Designing a nanobody against Diaphorina citri acyl carrier protein

The target is acyl carrier protein from Diaphorina citri, possibly just one domain of it. The site is a mostly helical surface with adjoining loops, where acidic side chains lie beside exposed hydrophobic ones.

Target sequence: ADEAPPGKPTFNEVTQRVLKVVKAYDKVTADKLTTESHFINDLGLDSLDHVEVIMAMEDEFGFEIPDRDAEKLLHVKDVIRYIADREDVYE

Starting nanobody, 122 residues: QVQLVESGGGLVQAGGSLRLSCAASGRTSGIYAVGWFRQAPGKERDIVAAIFIKTGRTYYADSVKGRFTISRDNAKNTVYLQMNSLKPEDTAVYYCNAKSRDAGTDIRETSWGQGTQVTVSS

Predicted complex (target, then binder):
């Protein structure tokens, strides 16, 4: 069985998993990537790419991100914070 | 290396329906997502709907949810956008967009069609 609190990710684990998902896009994206990166302005993703990234986050973390929330998640750190808040991460 | 051709646009009265088609040709085996975008005069090109090929998951902009449906013909490399309950604000040039990945380089590529005009009159 999964041990508590290991059933909840730490902030660092959320960060690393978010970065892993974004790095999987392509080598160019991975080479530019920081937690401060803007998906569109810094990483060169278009709106369809952004939708795909958000869907990949949903798959990685196992919960749905409503479109109205997703529209606001424009930097990598925004995604990290959103997920951390949703997962009740207190670190 | 992927060519996209849109069809099905036209003039329709408000409340009407149209079905857009996006036919893909060329090196289509690497396509993993197809989207519909639209651009009204003086506006940026905005995403309308998308379908992800492997999973079949779909996305819709809030402005079209419940009215538009994206689908794919498994036997053909064709993606459709069924547009129902059309409104004048849906007037735009509609573009098909495909995302593909080159197996040899792992580089992501974007392909666009030339667009099809949809005009919704009141």
């Amino acid at each position: 069985a999964d041990e508590a609190p290991p059933g909840k990710p730490t902030f660092n684990e959320v960060t690393q998993r978010v970065l892993k998902v974004v790095k999987a896009y392509d080598k160019v994206t991975a080479d530019k990537l920081t937690t401060e990166s803007h998906f569109i302005n810094d990483l060169g993703l278009d709106s369809l790419d952004h939708v795909e990234v958000i869907m990949a986050m949903e798959d990685e973390f196992g919960f749905e991100i409503p479109d109205r929330d997703a529209e606001k998640l424009l930097h990598v750190k925004d995604v990290i914070r959103y997920i951390a808040d949703r997962e009740d991460v207190y670190e | 290396q992927v060519q996209l051709v849109e069809s099905g646009g036209g003039l329709v009265q408000a409340g009407g329906s149209l079905r857009l088609s996006c036919a893909a040709s060329g090196r289509t085996s690497g396509i993993y997502a197809v989207g519909w975008f639209r651009q009204a005069p003086g506006k940026e090109r905005d995403i309308v709907a998308a379908i992800f090929i492997k999973t079949g998951r779909t996305y819709y902009a809030d402005s079209v949810k419940g009215r538009f449906t994206i689908s794919r013909d498994n036997a053909k490399n064709t993606v459709y956008l069924q547009m129902n309950s059309l409104k004048p604000e849906d007037t735009a040039v509609y573009y098909c967009n495909a995302k593909s990945r080159d197996a040899g380089t792992d580089i992501r590529e974007t392909s666009w069609g030339q667009g099809t005009q949809v005009t919704v009159s009141s």

All structures and outcomes here are computed, with binding judged from modelled complexes rather than measured. Numbering is sequential along each chain and follows no antibody scheme. Every change is in the binder, and each design is made from and compared with the best one so far, called the template.

1. The first design combines p.Ala33Val in CDR1 with p.Lys99Arg and p.Ile107Lys in CDR3. Ala33 and Ile107 have no stable contacts, while Lys99 forms salt bridges with target Asp46 and Asp49 and rests against Leu48. With these changes, the modelled complex seems more tightly bound, and this becomes the template. Val33 now meets target Leu48, Arg99 adds a bridge to Glu52, and Lys107 stays free. Binder Ile47 and Asp62 gain backbone hydrogen bonds with target Ser47 and Glu71, respectively, though binder Phe52 leaves Leu48. Valine probably fills a hydrophobic gap while arginine's broad charged head spans more acids, but neither effect is isolated.

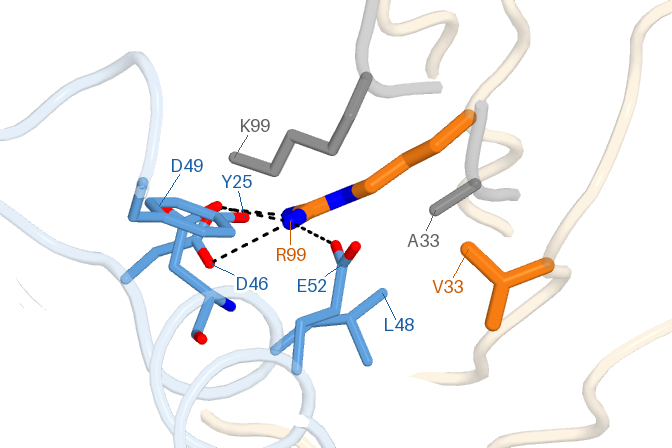
Changes p.Lys99Arg and p.Ala33Val near target Asp46, Leu48, Asp49 and Glu52, with old side chains gray, new ones orange and target residues blue. These views use one predicted model apiece and draw its polar contacts as dashes; a bond that most other predictions lack is treated as absent in the text.

2. Next come p.Phe52Met and p.Arg57Tyr in CDR2, with p.Asn97Phe in CDR3. Phe52 lies against target Val51, Glu52 and Met55, Arg57 touches Met55 and pairs with Glu58, and Asn97 grazes Leu48. Predicted affinity: severely compromised. The binder cannot be placed reliably, so its new contacts are unknown. Losing the ring at 52 and the charge at 57 could each contribute.

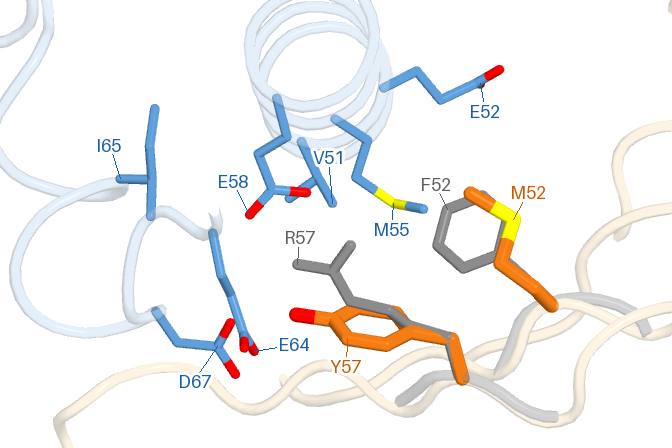
Changes p.Arg57Tyr and p.Phe52Met, overlaid on the template's pose, near target Val51, Glu52, Met55 and Glu58.

3. This design pairs p.Val33Ala with p.Lys107Arg. Val33 touches target Leu48, and Lys107 has no regular partner. Together, the changes sharply decrease the binder's predicted affinity. Neither new residue engages the target, and the backbone hydrogen bonds with target Ser47 and Glu71 disappear. Alanine is probably too short to seat the binder against Leu48.

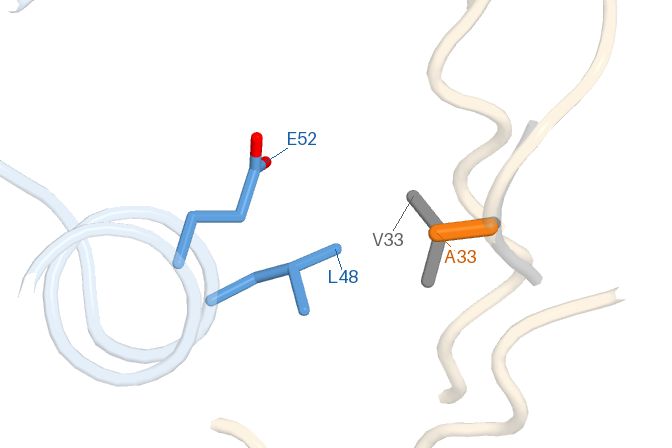
Change p.Val33Ala beside target Leu48 and Glu52.

4. Here CDR2 takes p.Phe52Tyr and p.Thr58His, and CDR3 takes p.Arg108Tyr. Phe52 covers target Val51, Glu52 and Met55, while Thr58 brushes Asp67. Arg108 leans on target Tyr25 and Asp26 and bridges to Asp26 and Asp49. Checked in silico, this looks like a major downgrade. No dependable binding geometry emerges. Tyrosine cannot replace arginine's salt bridges, and an added hydroxyl at 52 may fit poorly.

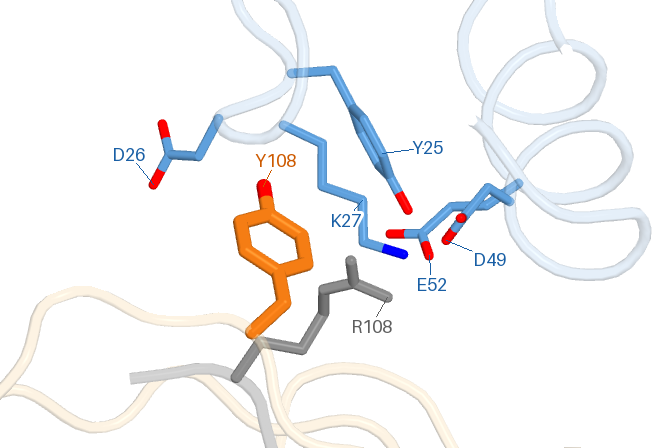
Change p.Arg108Tyr near target Tyr25, Asp26, Asp49 and Glu52.

5. The changes are p.Phe52Pro and p.Arg99Phe. Phe52 sits on target Val51, Glu52 and Met55, and Arg99 pairs with Asp46, Asp49 and Glu52 while touching Leu48. With both, the modelled complex seems far more loosely bound. Its arrangement is uncertain. Proline may distort CDR2, and phenylalanine offers the acidic cluster no countercharge.

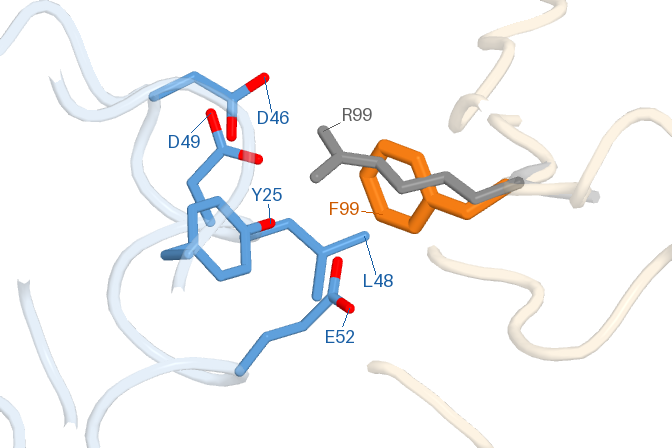
Change p.Arg99Phe, overlaid on the template's pose, near target Asp46, Leu48, Asp49 and Glu52.

6. Now p.Val33Leu joins p.Arg99Met. Both old residues touch target Leu48, and Arg99 also bridges the neighbouring acids. Predicted affinity: greatly reduced. The model gives no trustworthy contacts. Methionine keeps much of arginine's length but none of its charge, a likely cost, and leucine may crowd the space valine occupies.

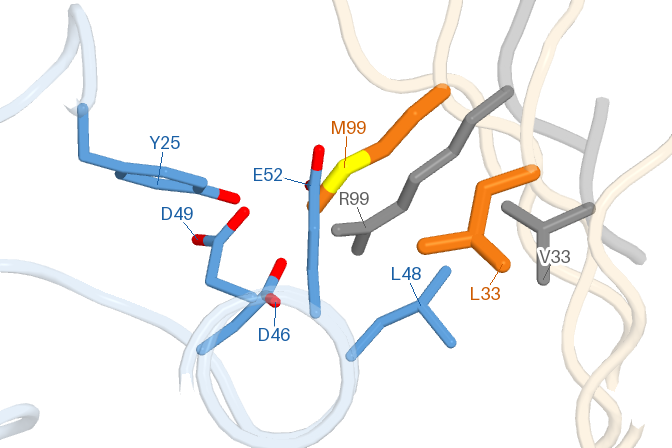
Changes p.Arg99Met and p.Val33Leu near target Asp46, Leu48, Asp49 and Glu52.

7. The same positions receive p.Val33Ile and p.Arg99Asn, again replacing residues that meet target Leu48 and, for Arg99, the acids around it. These changes strongly decrease the binder's expected affinity. Its position on the target is unresolved. Short, neutral asparagine seems a poor substitute among carboxylates, and isoleucine's effect cannot be read separately.

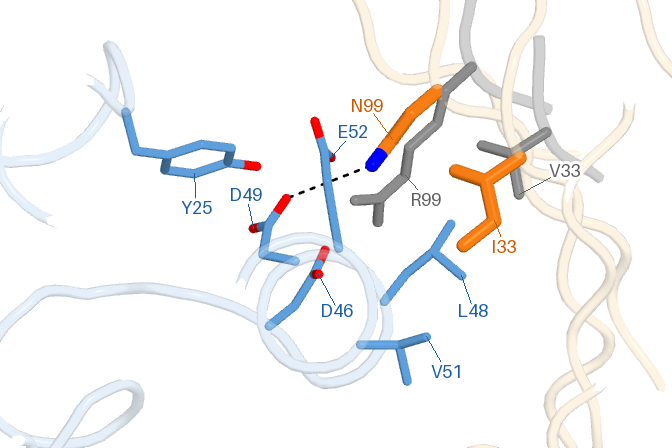
Changes p.Arg99Asn and p.Val33Ile near target Asp46, Leu48, Asp49, Val51 and Glu52.

8. This design carries p.Val33Ala and, in CDR3, p.Arg101Tyr. Val33 contacts target Leu48, while Arg101 only skims Asp26. In silico, it looks like a large downgrade. Neither replacement holds a contact. Binder Tyr32 loses its hydrogen bond to target Glu52, and binder Ile47 loses both its packing and its backbone hydrogen bond with target Ser47. Shrinking residue 33 may again be loosening the surrounding interface.

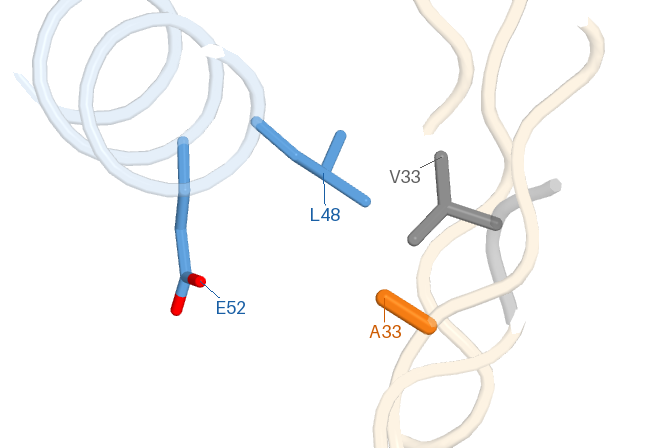
Change p.Val33Ala with target Leu48 and Glu52.

9. Next are p.Lys54Glu in CDR2 and p.Asp106Ser in CDR3, where neither old residue consistently meets the target. With this pair, the modelled complex seems more tightly bound, and both changes enter the template. Glu54 and Ser106 have no stable partners either, so contacts do not explain the gain.

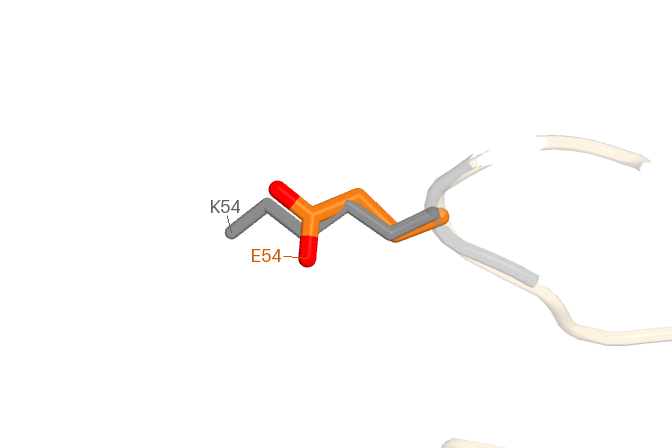
Change p.Lys54Glu, with no target residue near enough to draw.

10. Here the changes are p.Arg57Ser, p.Arg99Ala and p.Arg108His. On the target, Arg57 bridges to Glu58, and Arg99 to Asp46, Asp49 and Glu52. Arg108 now pairs with target Asp26, Asp49 and Glu52 and hydrogen bonds to Tyr25. Predicted affinity: heavily compromised. No convincing placement is found, plausibly because shorter, largely neutral residues cannot sustain the salt bridge network.

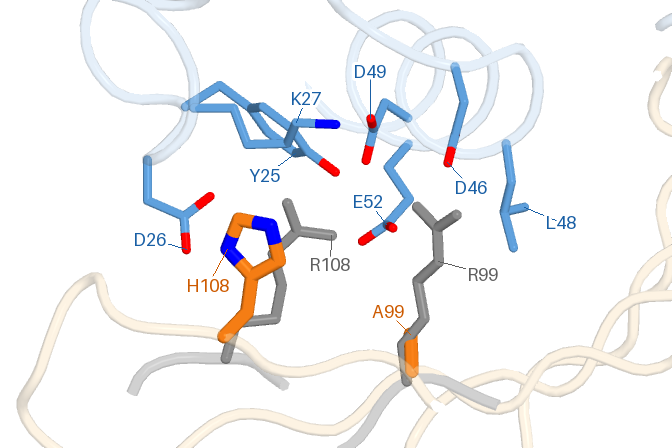
Changes p.Arg108His and p.Arg99Ala, overlaid on the template's pose, near target Tyr25, Asp26, Asp46, Asp49 and Glu52.

11. This design combines p.Thr55Ser in CDR2 with p.Arg101Tyr and p.Asp102Ile in CDR3, all positions without lasting contacts in the current template. The changes leave the binder's predicted affinity about the same and are not kept. The new residues also stay off the target, although binder Arg108 stops packing against target Asp26. These positions appear tolerant, which points toward p.Val33Ala as the problem in design 8.

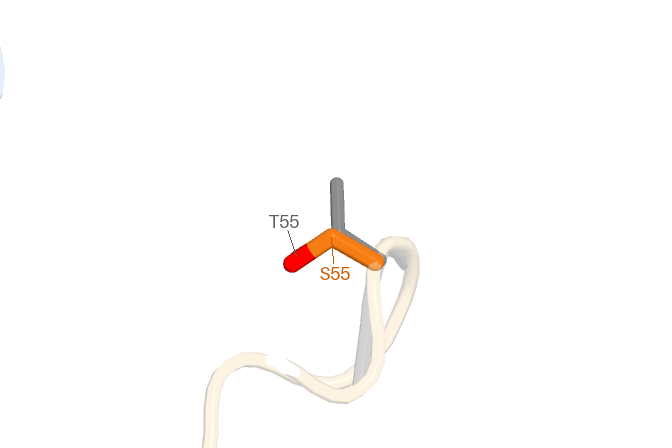
Change p.Thr55Ser, with no target residue close enough to show.

12. CDR2 receives p.Phe52Leu and p.Tyr59Arg. Phe52 spans target Val51, Glu52 and Met55, and Tyr59 rests on Val51 and Asp67. Checked in silico, the pair looks like a substantial downgrade. Leu52 retains only Met55. Arg59 touches target Val51, Met55 and Asp67, bridges to Glu58 and Asp67, and hydrogen bonds to the Ile65 backbone. Binder Arg57 and Arg101 gain polar contacts too. However, framework Phe37 loses target Asp46 and Leu48, and framework Ile47 loses its backbone bond with target Ser47. The added salt bridges apparently cannot make up for a poorer central fit.

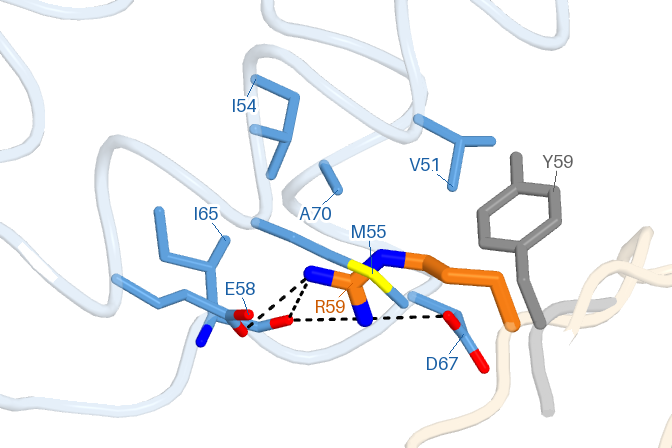
Change p.Tyr59Arg near target Val51, Met55, Glu58, Ile65 and Asp67.

13. Now p.Tyr32Thr in CDR1 accompanies p.Ala50Trp and p.Phe52Met in CDR2. Tyr32 lies against target Glu52 and hydrogen bonds to it, Ala50 just reaches Leu48, and Phe52 covers Val51, Glu52 and Met55. With these changes, the modelled complex seems much more loosely bound. New contacts cannot be assigned. Tryptophan may be too bulky beside Leu48, while the other changes remove aromatic packing.

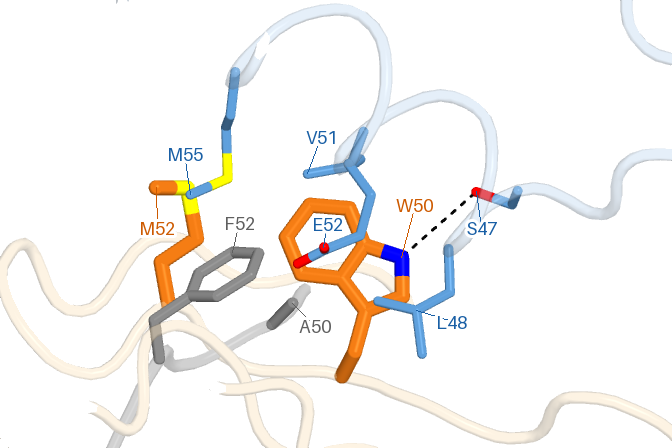
Changes p.Phe52Met and p.Ala50Trp near target Ser47, Leu48, Val51, Glu52 and Met55.

14. This time p.Tyr32Thr comes with p.Arg57Lys. Tyr32 bonds to target Glu52, and Arg57 engages Met55 and Glu58. Predicted affinity: much lower. The model settles on no reliable orientation, even though the charge at 57 is preserved. Threonine may fall short of Glu52, lysine may miss arginine's bonding geometry, or both.

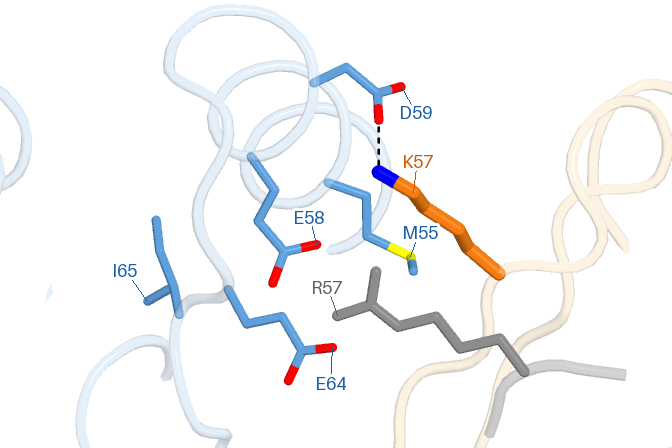
Change p.Arg57Lys near target Met55, Glu58 and Asp59.

15. The changes are p.Tyr32His, p.Arg57Leu and p.Arg99Gln. All the old residues meet target acids: Tyr32 at Glu52, Arg57 at Glu58, and Arg99 at Asp46, Asp49 and Glu52. The set steeply decreases the binder's computed affinity. How it would dock is unclear. Histidine and glutamine can donate hydrogen bonds, but that probably cannot offset the lost positive charges.

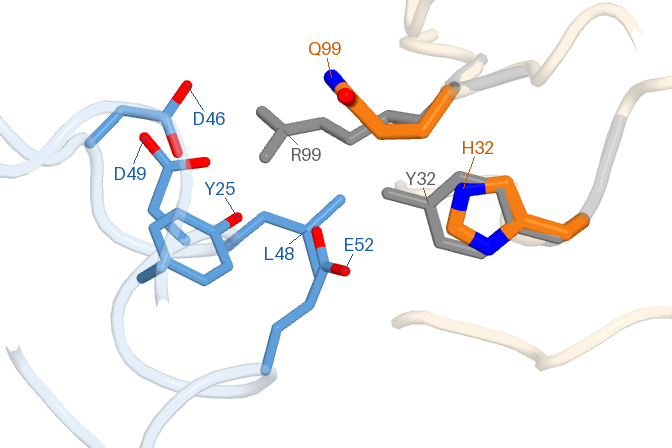
Changes p.Arg99Gln and p.Tyr32His, overlaid on the template's pose, near target Asp46, Leu48, Asp49 and Glu52.

16. This design has p.Gly30Asn in CDR1 and p.Ile53Leu in CDR2, replacing residues with no persistent target contact. Checked in silico, it looks like a wash, and the template stays. Asn30 and Leu53 likewise find no partner, which probably explains the tolerance.

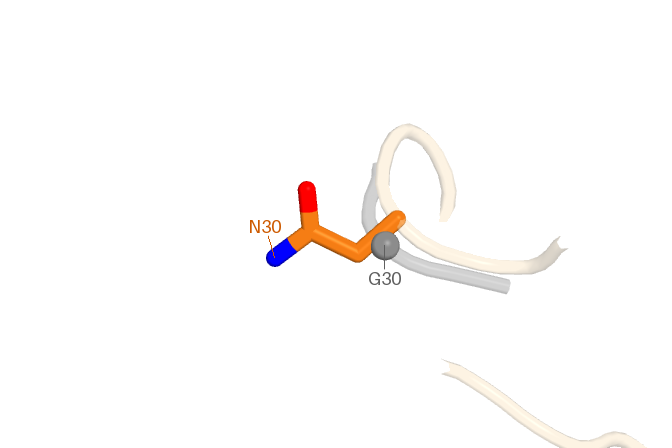
Change p.Gly30Asn, with no target residue within drawing range.

17. Here p.Ala50Pro joins p.Arg57Ala and p.Arg99Leu. Ala50 grazes target Leu48, Arg57 meets Met55 and Glu58, and Arg99 engages Leu48 and the adjacent acids. With these changes, the modelled complex seems far more loosely bound. The geometry is too uncertain to read. Leucine might suit Leu48, but neither arginine's salt bridges can survive, and proline may disturb the strand at 50.

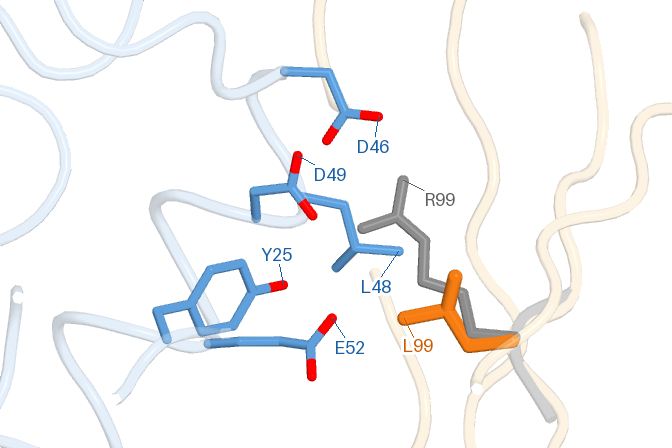
Change p.Arg99Leu, overlaid on the template's pose, near target Asp46, Leu48, Asp49 and Glu52.

18. Next come p.Tyr32Arg, p.Phe52Leu and p.Arg108Tyr. Each old residue contacts target Glu52, with Phe52 also reaching Val51 and Met55, and Arg108 reaching Tyr25, Asp26 and Asp49. Predicted affinity: severely compromised. No well-defined complex results. An arginine at 32 apparently cannot compensate for the lost rings and the missing charge at 108, suggesting that placement matters as well as net charge.

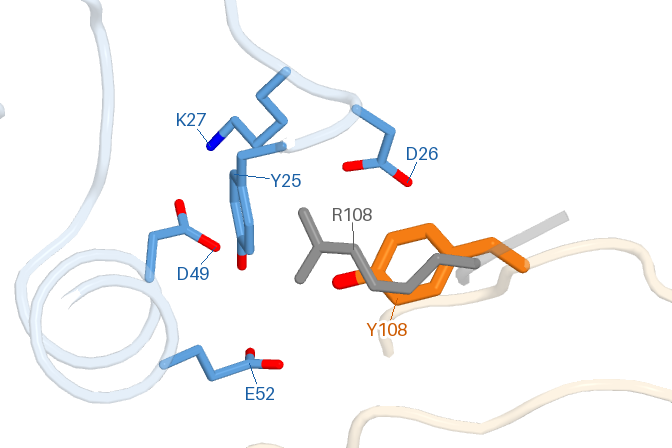
Change p.Arg108Tyr, overlaid on the template's pose, near target Tyr25, Asp26, Asp49 and Glu52.

19. This design combines p.Val33Ala, p.Glu54Arg and p.Ser106Asp. Of the old residues, only Val33 has a stable partner, target Leu48. The changes greatly decrease the binder's predicted affinity. Ala33 and Arg54 hold no contacts, and Asp106 just brushes target Asp26. Binder Phe37 leaves target Asp46, and binder Ile47 loses its backbone bond with target Ser47. That bond disappears whenever alanine returns to 33, implicating the missing valine, though an acid near Asp26 may also hurt.

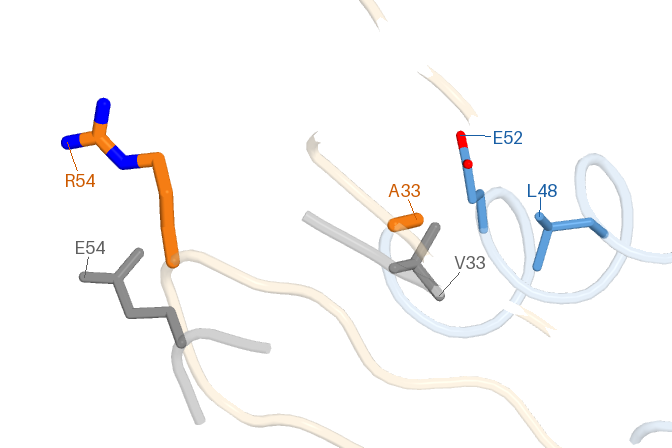
Changes p.Val33Ala and p.Glu54Arg, shown with target Leu48 and Glu52.

The best overall is design 9, carrying p.Ala33Val, p.Lys54Glu, p.Lys99Arg, p.Asp106Ser and p.Ile107Lys. It is predicted to bind far better than the starting nanobody, with moderate confidence in the modelled interface.

Final sequence: QVQLVESGGGLVQAGGSLRLSCAASGRTSGIYVVGWFRQAPGKERDIVAAIFIETGRTYYADSVKGRFTISRDNAKNTVYLQMNSLKPEDTAVYYCNARSRDAGTSKRETSWGQGTQVTVSS

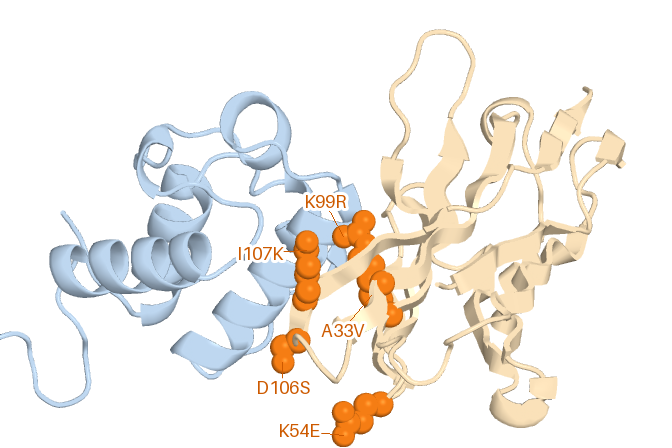
The whole final complex, with the target pale blue, the binder pale orange and side chains that differ from the start as orange spheres.

The predictions favor a close hydrophobic fit over target Leu48, Val51 and Met55. On the binder, that means valine at 33 and framework Phe37 and Ile47 around Leu48, with the aromatic rings of Phe52 and Tyr59 beside Val51. For the surrounding target acids, they favor arginine at binder 99 (facing Asp46, Asp49 and Glu52), 108 (Asp26, Asp49 and Glu52) and 57 (Glu58), plus binder Tyr32 hydrogen bonding to target Glu52. Because every design changes several residues, these individual preferences are inferences.

Binder positions 30, 53, 55, 101 and 102 appear to tolerate the changes tried, while Glu54 and Ser106 are favored together for no evident contact reason. The predictions argue against shrinking 33 to alanine, replacing Tyr32 or Phe52, removing the interface arginines, or gaining peripheral salt bridges at the expense of packing around target Leu48.